A tryptophan on a helix of the target lies against the first few residues of a 63-residue minibinder, while a nearby target strand pairs with one of the binder's own. The target is the ribosomal protein S18 acetylase RimI of Commensalibacter communis. Every statement about binding below rests on a prediction, and the structures too are computed rather than measured.

The target sequence is: MPVIHNTKFTIRPLEADNSGLLIDLFVKSIHETANKDYSPEQIKAWSQINPEQWHNKFKELTTWVAITKENFIIGFISLQATHHIEMLYVHPTYQRIGVAAQLLKKLEDQEMIHHIKMLSTDASITAKPFFEKHQFTVVTHQHVYCRGQLLTNFQMKKYF

The starting binder is: MSRFGMIRVRDPEDPSTIWYVDPDDISVKPDGSLHLREDIVIPEPVIEALLAAFLKKYPELLQ

Computed backbone of the complex, before any changes:
Amino acid sequence: MPVIHNTKFTIRPLEADNSGLLIDLFVKSIHETANKDYSPEQIKAWSQINPEQWHNKFKELTTWVAITKENFIIGFISLQATHHIEMLYVHPTYQRIGVAAQLLKKLEDQEMIHHIKMLSTDASITAKPFFEKHQFTVVTHQHVYCRGQLLTNFQMKKYF
Amino acid sequence: MSRFGMIRVRDPEDPSTIWYVDPDDISVKPDGSLHLREDIVIPEPVIEALLAAFLKKYPELLQ
């Protein structure tokens, strides 16, 4: 068992044009945490990245990062529009120290400013328990075709 | 699940089904129809929705 890290981190906005720094964290998180719930072929389909498409998509997103004193990004959350959580990923070495929960709290605090009382997400099988713990409920089981693979995810919503 | 960089289309005949298509795998022919790489199989109602979503993302192709 790895030693549990007593790591301090803060949440801040992602600086403009820095979305490329998140690619390795995204890939590593999926490959190390989703393999219990998805096949290798499904993970490959899910985790493939075109860097230019990634960069352009993040221009449409509002993103916060969890960052250590040493300037290591250990998690991020991205909001599309005012209410849809597009991405939530935590570095596998920094699991279970509250990173995902603190990122979600940051978004929930933003909802009050925008007068929107609802959050939505399309959660993987792997992520579903986290969102349920934070009072999201499943609205729809979804069947997702991606790069020749069929995956299951869950449309989930939380009302405030 | 996020499929970042792909075009996301909800199946118009089955609301529980979502298709993600890589924009590098599609193009618009001169007659306005969608061209897919040969190894991609997508139902016709989804192809129609995909074309609309693609042109919304790349509106310069309408001109």

Each design is made from the running best, initially the starting binder, and compared with it.

The first replacement is R3F. Binder Arg3, in the N-terminal loop, lies against target Trp46 and Cys146 and hydrogen-bonds to the Trp46 backbone. In a word, the prediction for R3F is better, and by a wide margin. Phe3 gives up the hydrogen bond but keeps both neighbours and adds target Val144, while binder Ser2 and Phe4 also gain contacts. An aromatic ring probably suits this nonpolar patch better than a charged group. R3F is carried forward.

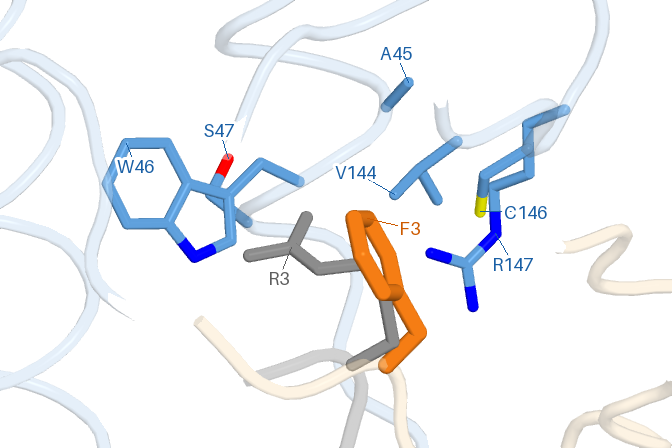
R3F beside target Trp46, Val144 and Cys146, with the old side chain gray, the new one orange and target residues blue. Only one of the repeated predictions is pictured each time, with dashes for its possible hydrogen bonds; the discussion ignores those that don't recur across predictions.

M1L alters binder Met1, which now nestles among target Tyr38, Trp46, Ser124, Leu151 and Asn153 and shares a backbone hydrogen bond with Asp122. The predicted effect on binding is strongly negative. Leucine retains these partners except Tyr38, suggesting that its shorter, branched chain fits less well in this setting. Met1 stays.

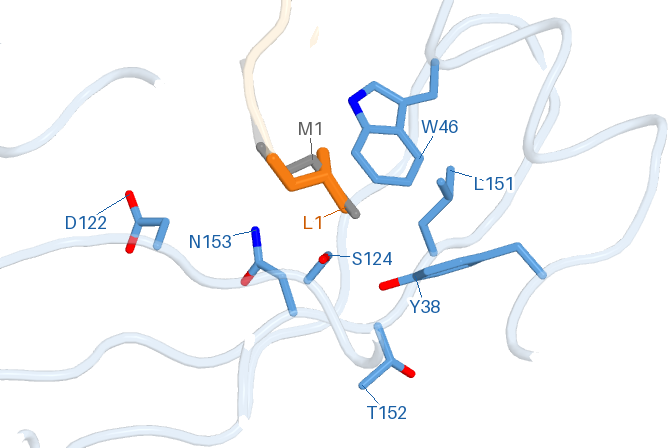
M1L among target Tyr38, Trp46, Leu151 and Asn153.

I18V shortens a residue in the binder's second strand that touches target Gln142 and forms backbone hydrogen bonds with His143 and Tyr145. Carrying I18V, the binder is expected to bind like the running best. Valine loses Gln142 but preserves the strand pairing, which seems to matter more. Ile18 is retained.

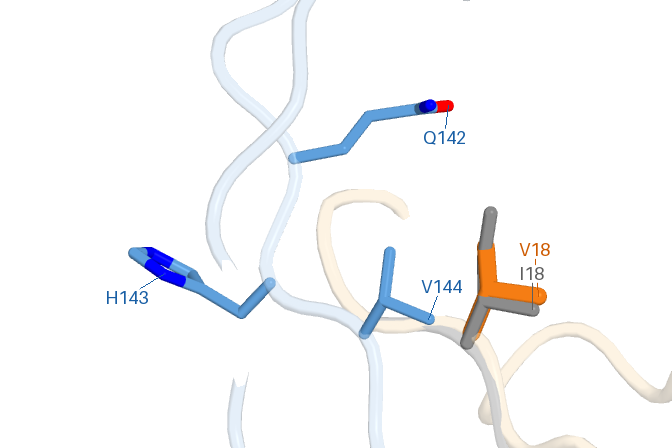
I18V beside target Gln142, His143 and Val144.

R8E reverses a charge in the binder's first strand, where Arg8 currently just grazes target Asp122. Modelled against the target, the variant shows a loss in affinity. Glu8 finds no lasting partner, and repulsion from the aspartate is a plausible cause. Arg8 stays.

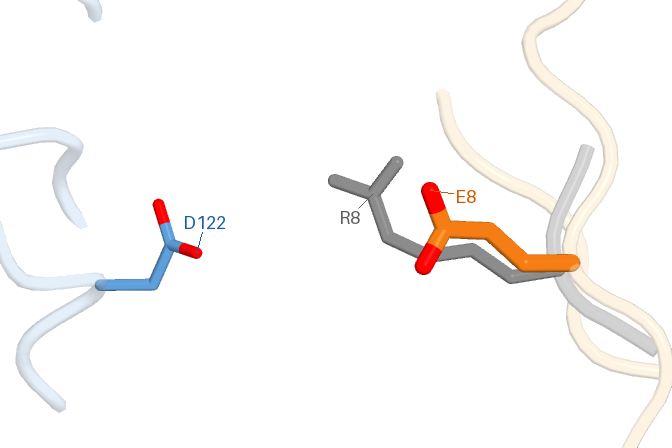
R8E near target Asp122.

The next design combines F3Y and I18F. Binder Phe3 rests on target Trp46, Val144 and Cys146, and Ile18 touches Gln142 from the paired strand. Summed up briefly, the prediction is much worse. The binder cannot be placed reliably, so its new contacts are unknown, and this design alone cannot assign blame. Both replacements are dropped.

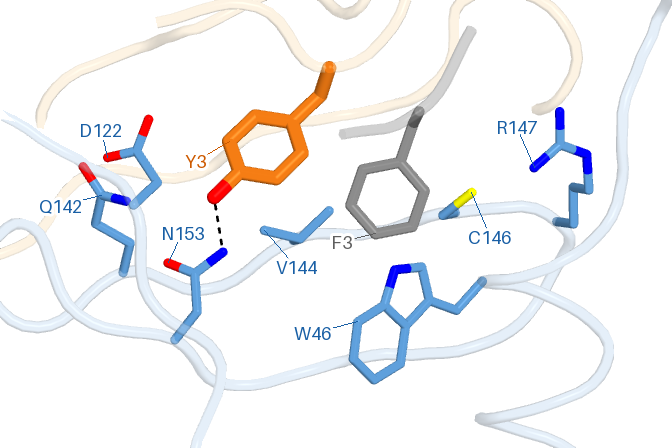
F3Y with target Trp46, Val144 and Cys146.

F3Y alone adds a hydroxyl to the ring lying on those same three target residues. Its effect on computed binding is strongly negative. Tyr3 keeps all three neighbours, so the contacts do not explain the loss, though partly burying a hydroxyl without a partner may be costly. Phe3 stays.

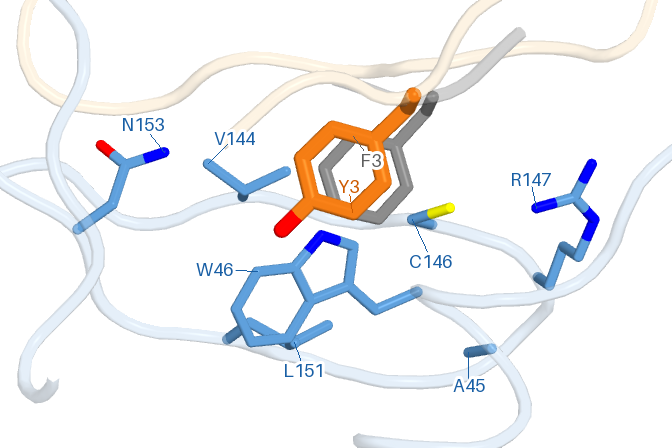
F3Y beside target Trp46, Val144, Cys146 and Leu151.

G5N gives a side chain to a binder loop glycine that only brushes target Gln53. With G5N, the binder is predicted to bind worse than the running best. Asn5 touches and hydrogen-bonds to Gln53, so the cost presumably lies elsewhere, perhaps in a backbone shape that glycine adopts more easily. Gly5 is kept.

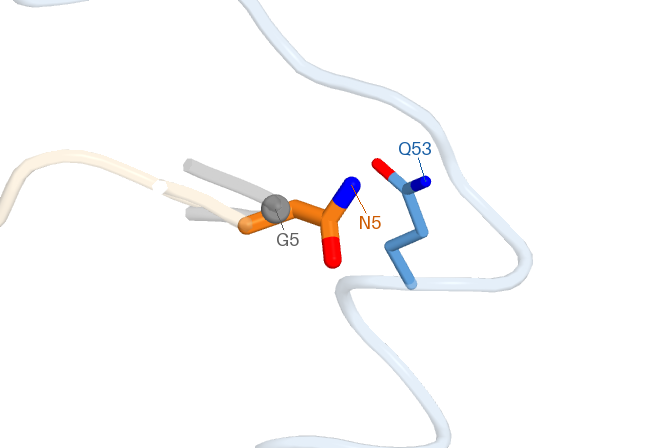
G5N beside target Gln53.

M1Y puts a ring where binder Met1 lies among target Tyr38, Trp46, Ser124, Leu151 and Asn153. Assessed against the target, this variant shows a large loss in predicted affinity. Tyr1 keeps Ser124 and the backbone bond to Asp122 but otherwise turns to target Tyr89 and Ala127. The binder shifts, and its Phe4 leaves target Phe26 and Ile49. The ring is probably too bulky for methionine's place, and it is discarded.

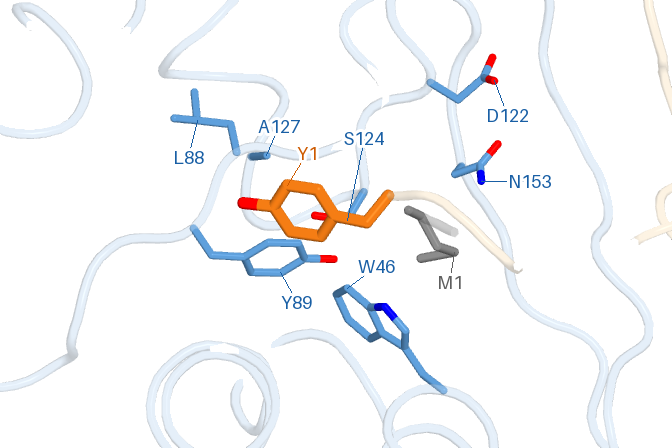
M1Y among target Trp46, Tyr89, Ser124 and Ala127.

M6I changes a binder loop methionine that leans on target Arg147. The computed verdict, in short, is far worse. Ile6 only skims target Cys146 and Arg147, and binder Met1 loses target Leu151. A chain branched close to the backbone may lack the necessary reach, and Met6 stays.

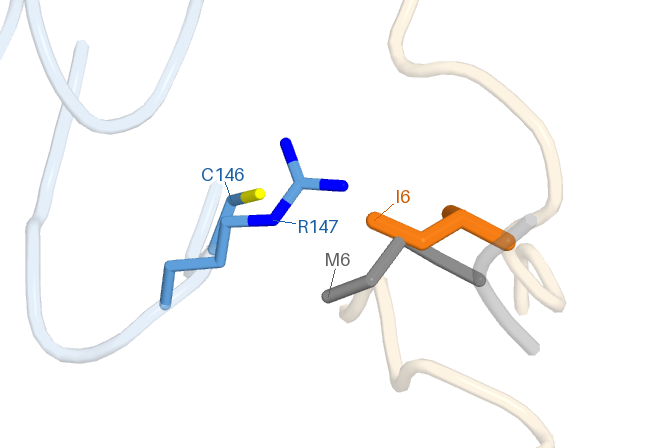
M6I near target Cys146 and Arg147.

F4P replaces the binder loop residue that sits against target Phe26, Ile49, Trp54, Lys57 and Met87. The predicted effect on binding is positive. Pro4 keeps all these neighbours, and binder Asp22, Pro23 and Asp24 now reach target Gln53, although Ser2 loses a hydrogen bond to target Glu86. Proline may stiffen the loop while still covering this largely hydrophobic patch. F4P joins R3F in the running best.

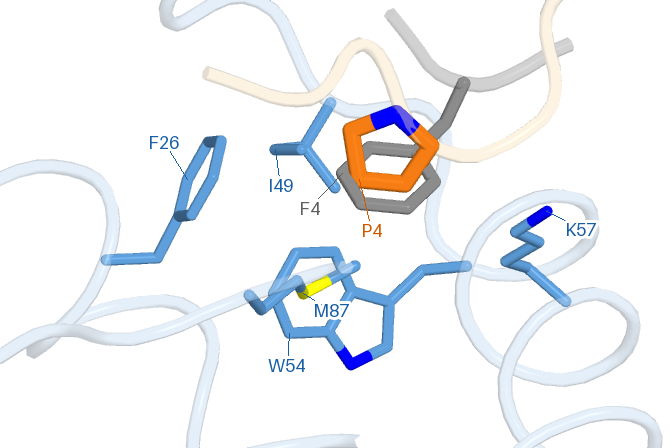
F4P against target Phe26, Ile49, Trp54, Lys57 and Met87.

L50F enlarges a residue of the binder's helix that has no persistent contact with the target. Carrying it, the binder is expected to bind worse than the running best. Phe50 also stays clear of the target, while binder Arg8 gains a hydrogen bond to target Gln142 and Pro23 leaves Gln53. The effect may be indirect, through the binder's own packing. Leu50 remains.

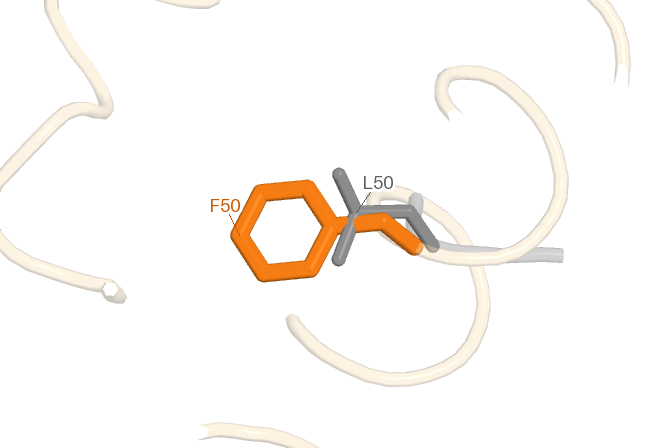
L50F, with no target residue near enough to be drawn.

S16T adds a methyl group to a binder loop residue whose backbone pairs with target His143. Modelled against the target, the variant shows essentially no change in affinity. Thr16 keeps that bond and touches target Thr140, apparently to little benefit. Ser16 is retained.

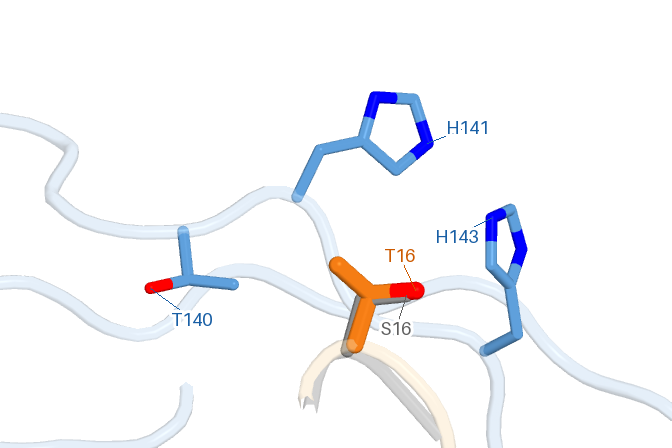
S16T beside target Thr140, His141 and His143.

M6Q and T17Q come together. Binder Met6 now lies on target Cys146 and Arg147, and Thr17, in the second strand, on Tyr145. Put briefly, the pair is predicted to be far worse. Gln6 hydrogen-bonds to the target's Tyr145 backbone, and Gln17 bonds to His143 and touches His141. The binder shifts, making new backbone bonds with His141, while its first three residues lose contacts with target Tyr38, Glu86 and Trp46, respectively. The new bonds seem not to repay that disruption. Neither replacement can be singled out, and neither is kept.

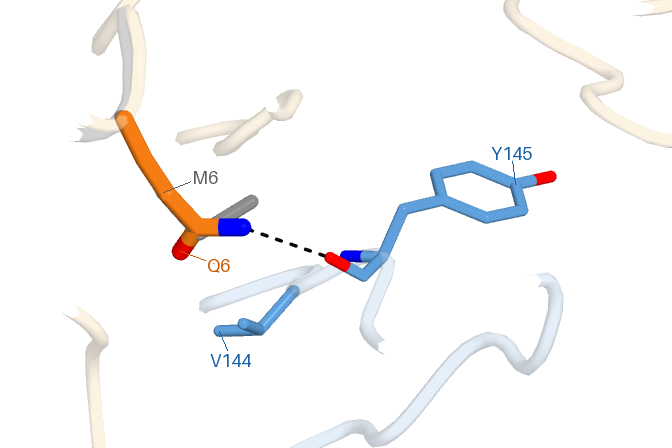
M6Q near target Val144 and Tyr145, with the old binder laid onto the new pose.

I47K and K57R both fall in the binder's helix, where neither Ile47 nor Lys57 steadily touches the target. Their joint effect on predicted binding is positive. Neither new side chain makes a stable target contact, so the contacts leave the gain unexplained and the credit cannot be divided. Both are carried forward.

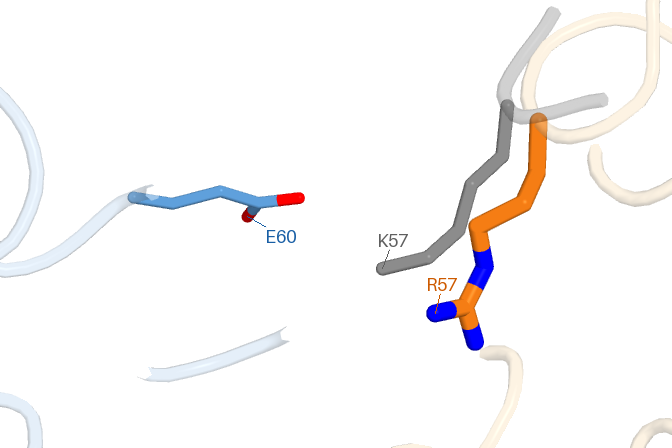
The binder's K57R near target Glu60.

M1L returns alongside F3M. Binder Met1 occupies its pocket by target Tyr38, and Phe3 covers Trp46, Val144 and Cys146. With both replacements, the binder is predicted to bind like the running best. Leu1 now reaches Tyr38 and bonds through its backbone to target Asn153. Met3 misses Val144, and binder Ser2 rearranges its contacts. Leucine's earlier penalty thus appears to depend on context, whether the flexible Met3 or the replacements adopted since. The pair is not kept.

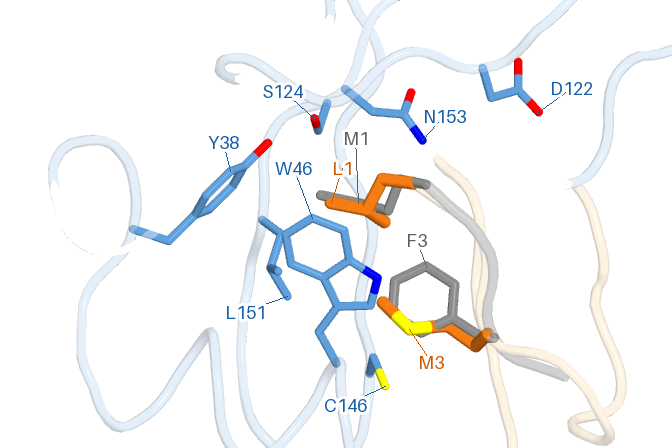
M1L and F3M among target Tyr38, Trp46, Cys146 and Asn153.

P23Q changes a binder loop proline resting on target Gln53. Computed against the target, the variant shows no clear change in affinity. Gln23 maintains the contact. Binder Arg57 gains a salt bridge to target Glu60, perhaps offsetting hydrogen bonds lost by Ser2 and the contact Pro4 loses with target Phe26. Pro23 stays.

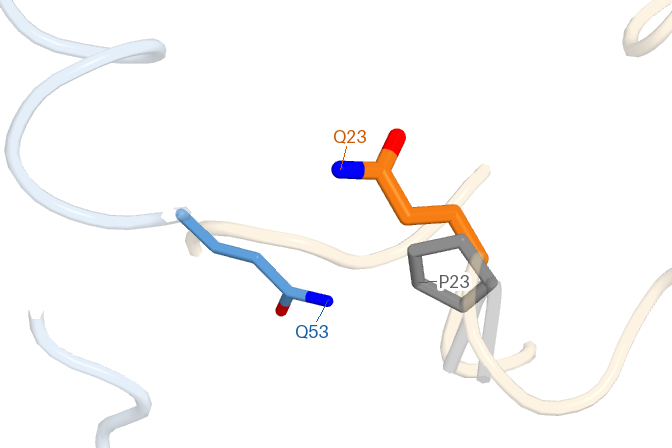
P23Q beside target Gln53.

D22E lengthens a binder loop aspartate that forms a salt bridge with target Arg147. In a word, the prediction is neutral. Glu22 makes the same bridge, suggesting that the exact length matters little. Asp22 is retained.

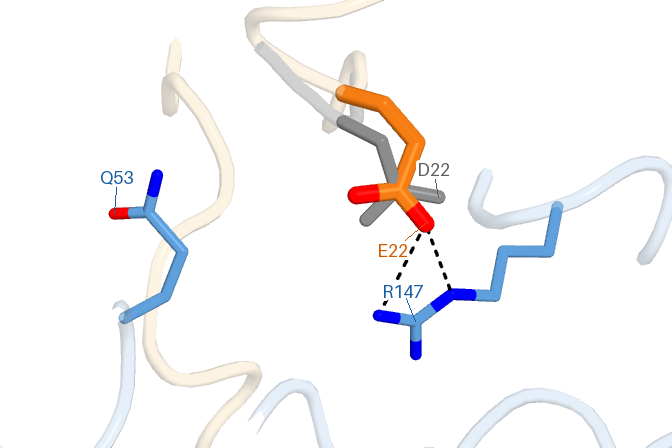
D22E near target Arg147 and Gln53.

P4S removes the binder proline lying against target Phe26, Ile49, Trp54, Lys57 and Met87. The modelled effect on binding is negative. Ser4 touches only Trp54, and binder Ser2 trades its hydrogen bond with target Tyr89 for one with Glu86. Serine probably supplies neither the nonpolar surface nor the rigidity of proline, which stays.

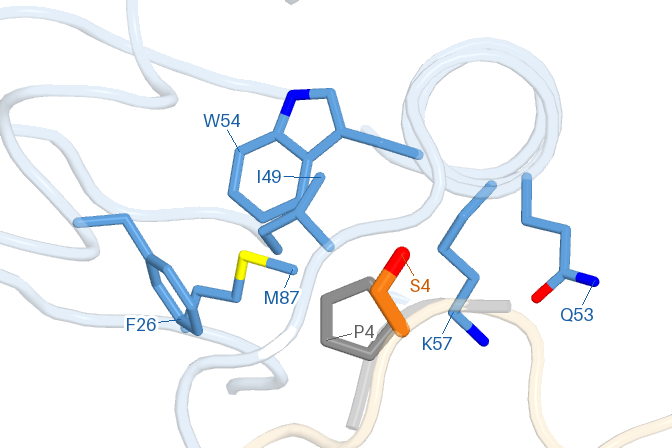
P4S among target Phe26, Ile49, Trp54 and Met87.

R8K and P23A alter binder Arg8, now in a salt bridge with target Asp122, and Pro23, which rests on Gln53. Carrying both, the binder is expected to bind like the running best. Lys8 preserves the bridge, consistent with positive charge being the useful feature, while Ala23 scarcely reaches Gln53. Elsewhere, binder Ile18 and Arg57 gain contacts and Pro4 loses target Phe26. Neither replacement is adopted.

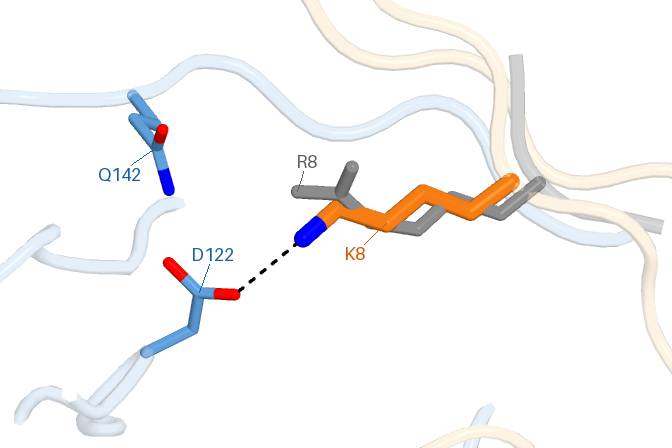
R8K beside target Asp122 and Gln142.

The best design overall carries R3F, F4P, I47K and K57R. It is predicted to bind far better than the starting binder, and its interface is modelled with confidence.

Its sequence is: MSFPGMIRVRDPEDPSTIWYVDPDDISVKPDGSLHLREDIVIPEPVKEALLAAFLKRYPELLQ

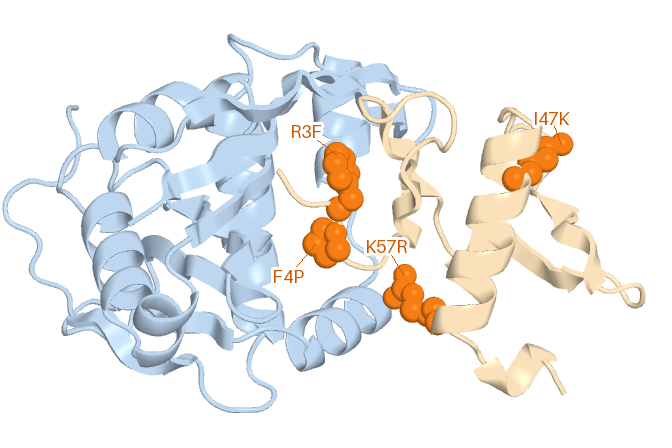
The whole final complex, with the target pale blue, the binder pale orange and the side chains that differ from the start as orange spheres.

The predictions favor a binder whose N-terminal loop fits closely around target Trp46. They prefer methionine at binder position 1, with leucine tolerated in only one context, and a nonpolar side chain such as phenylalanine at position 3. Proline at position 4 suits the patch around target Trp54, followed by glycine at 5 and a long, unbranched methionine at 6 against target Cys146 and Arg147.

Binder residues 16 to 20 provide a second anchor by pairing with the backbone of target His143 and Tyr145, and conservative replacements at 16 and 18 make little predicted difference. A positive side chain at binder position 8 complements target Asp122, and either acidic residue at 22 serves target Arg147. In the binder's helix, the predictions favor Lys47 and Arg57 as a pair, and leucine over phenylalanine at 50. They disfavor tyrosine at 1 or 3, arginine at 3, serine at 4, asparagine at 5, isoleucine at 6, a negative charge at 8, and new hydrogen bonds that come at the expense of the loop's packing.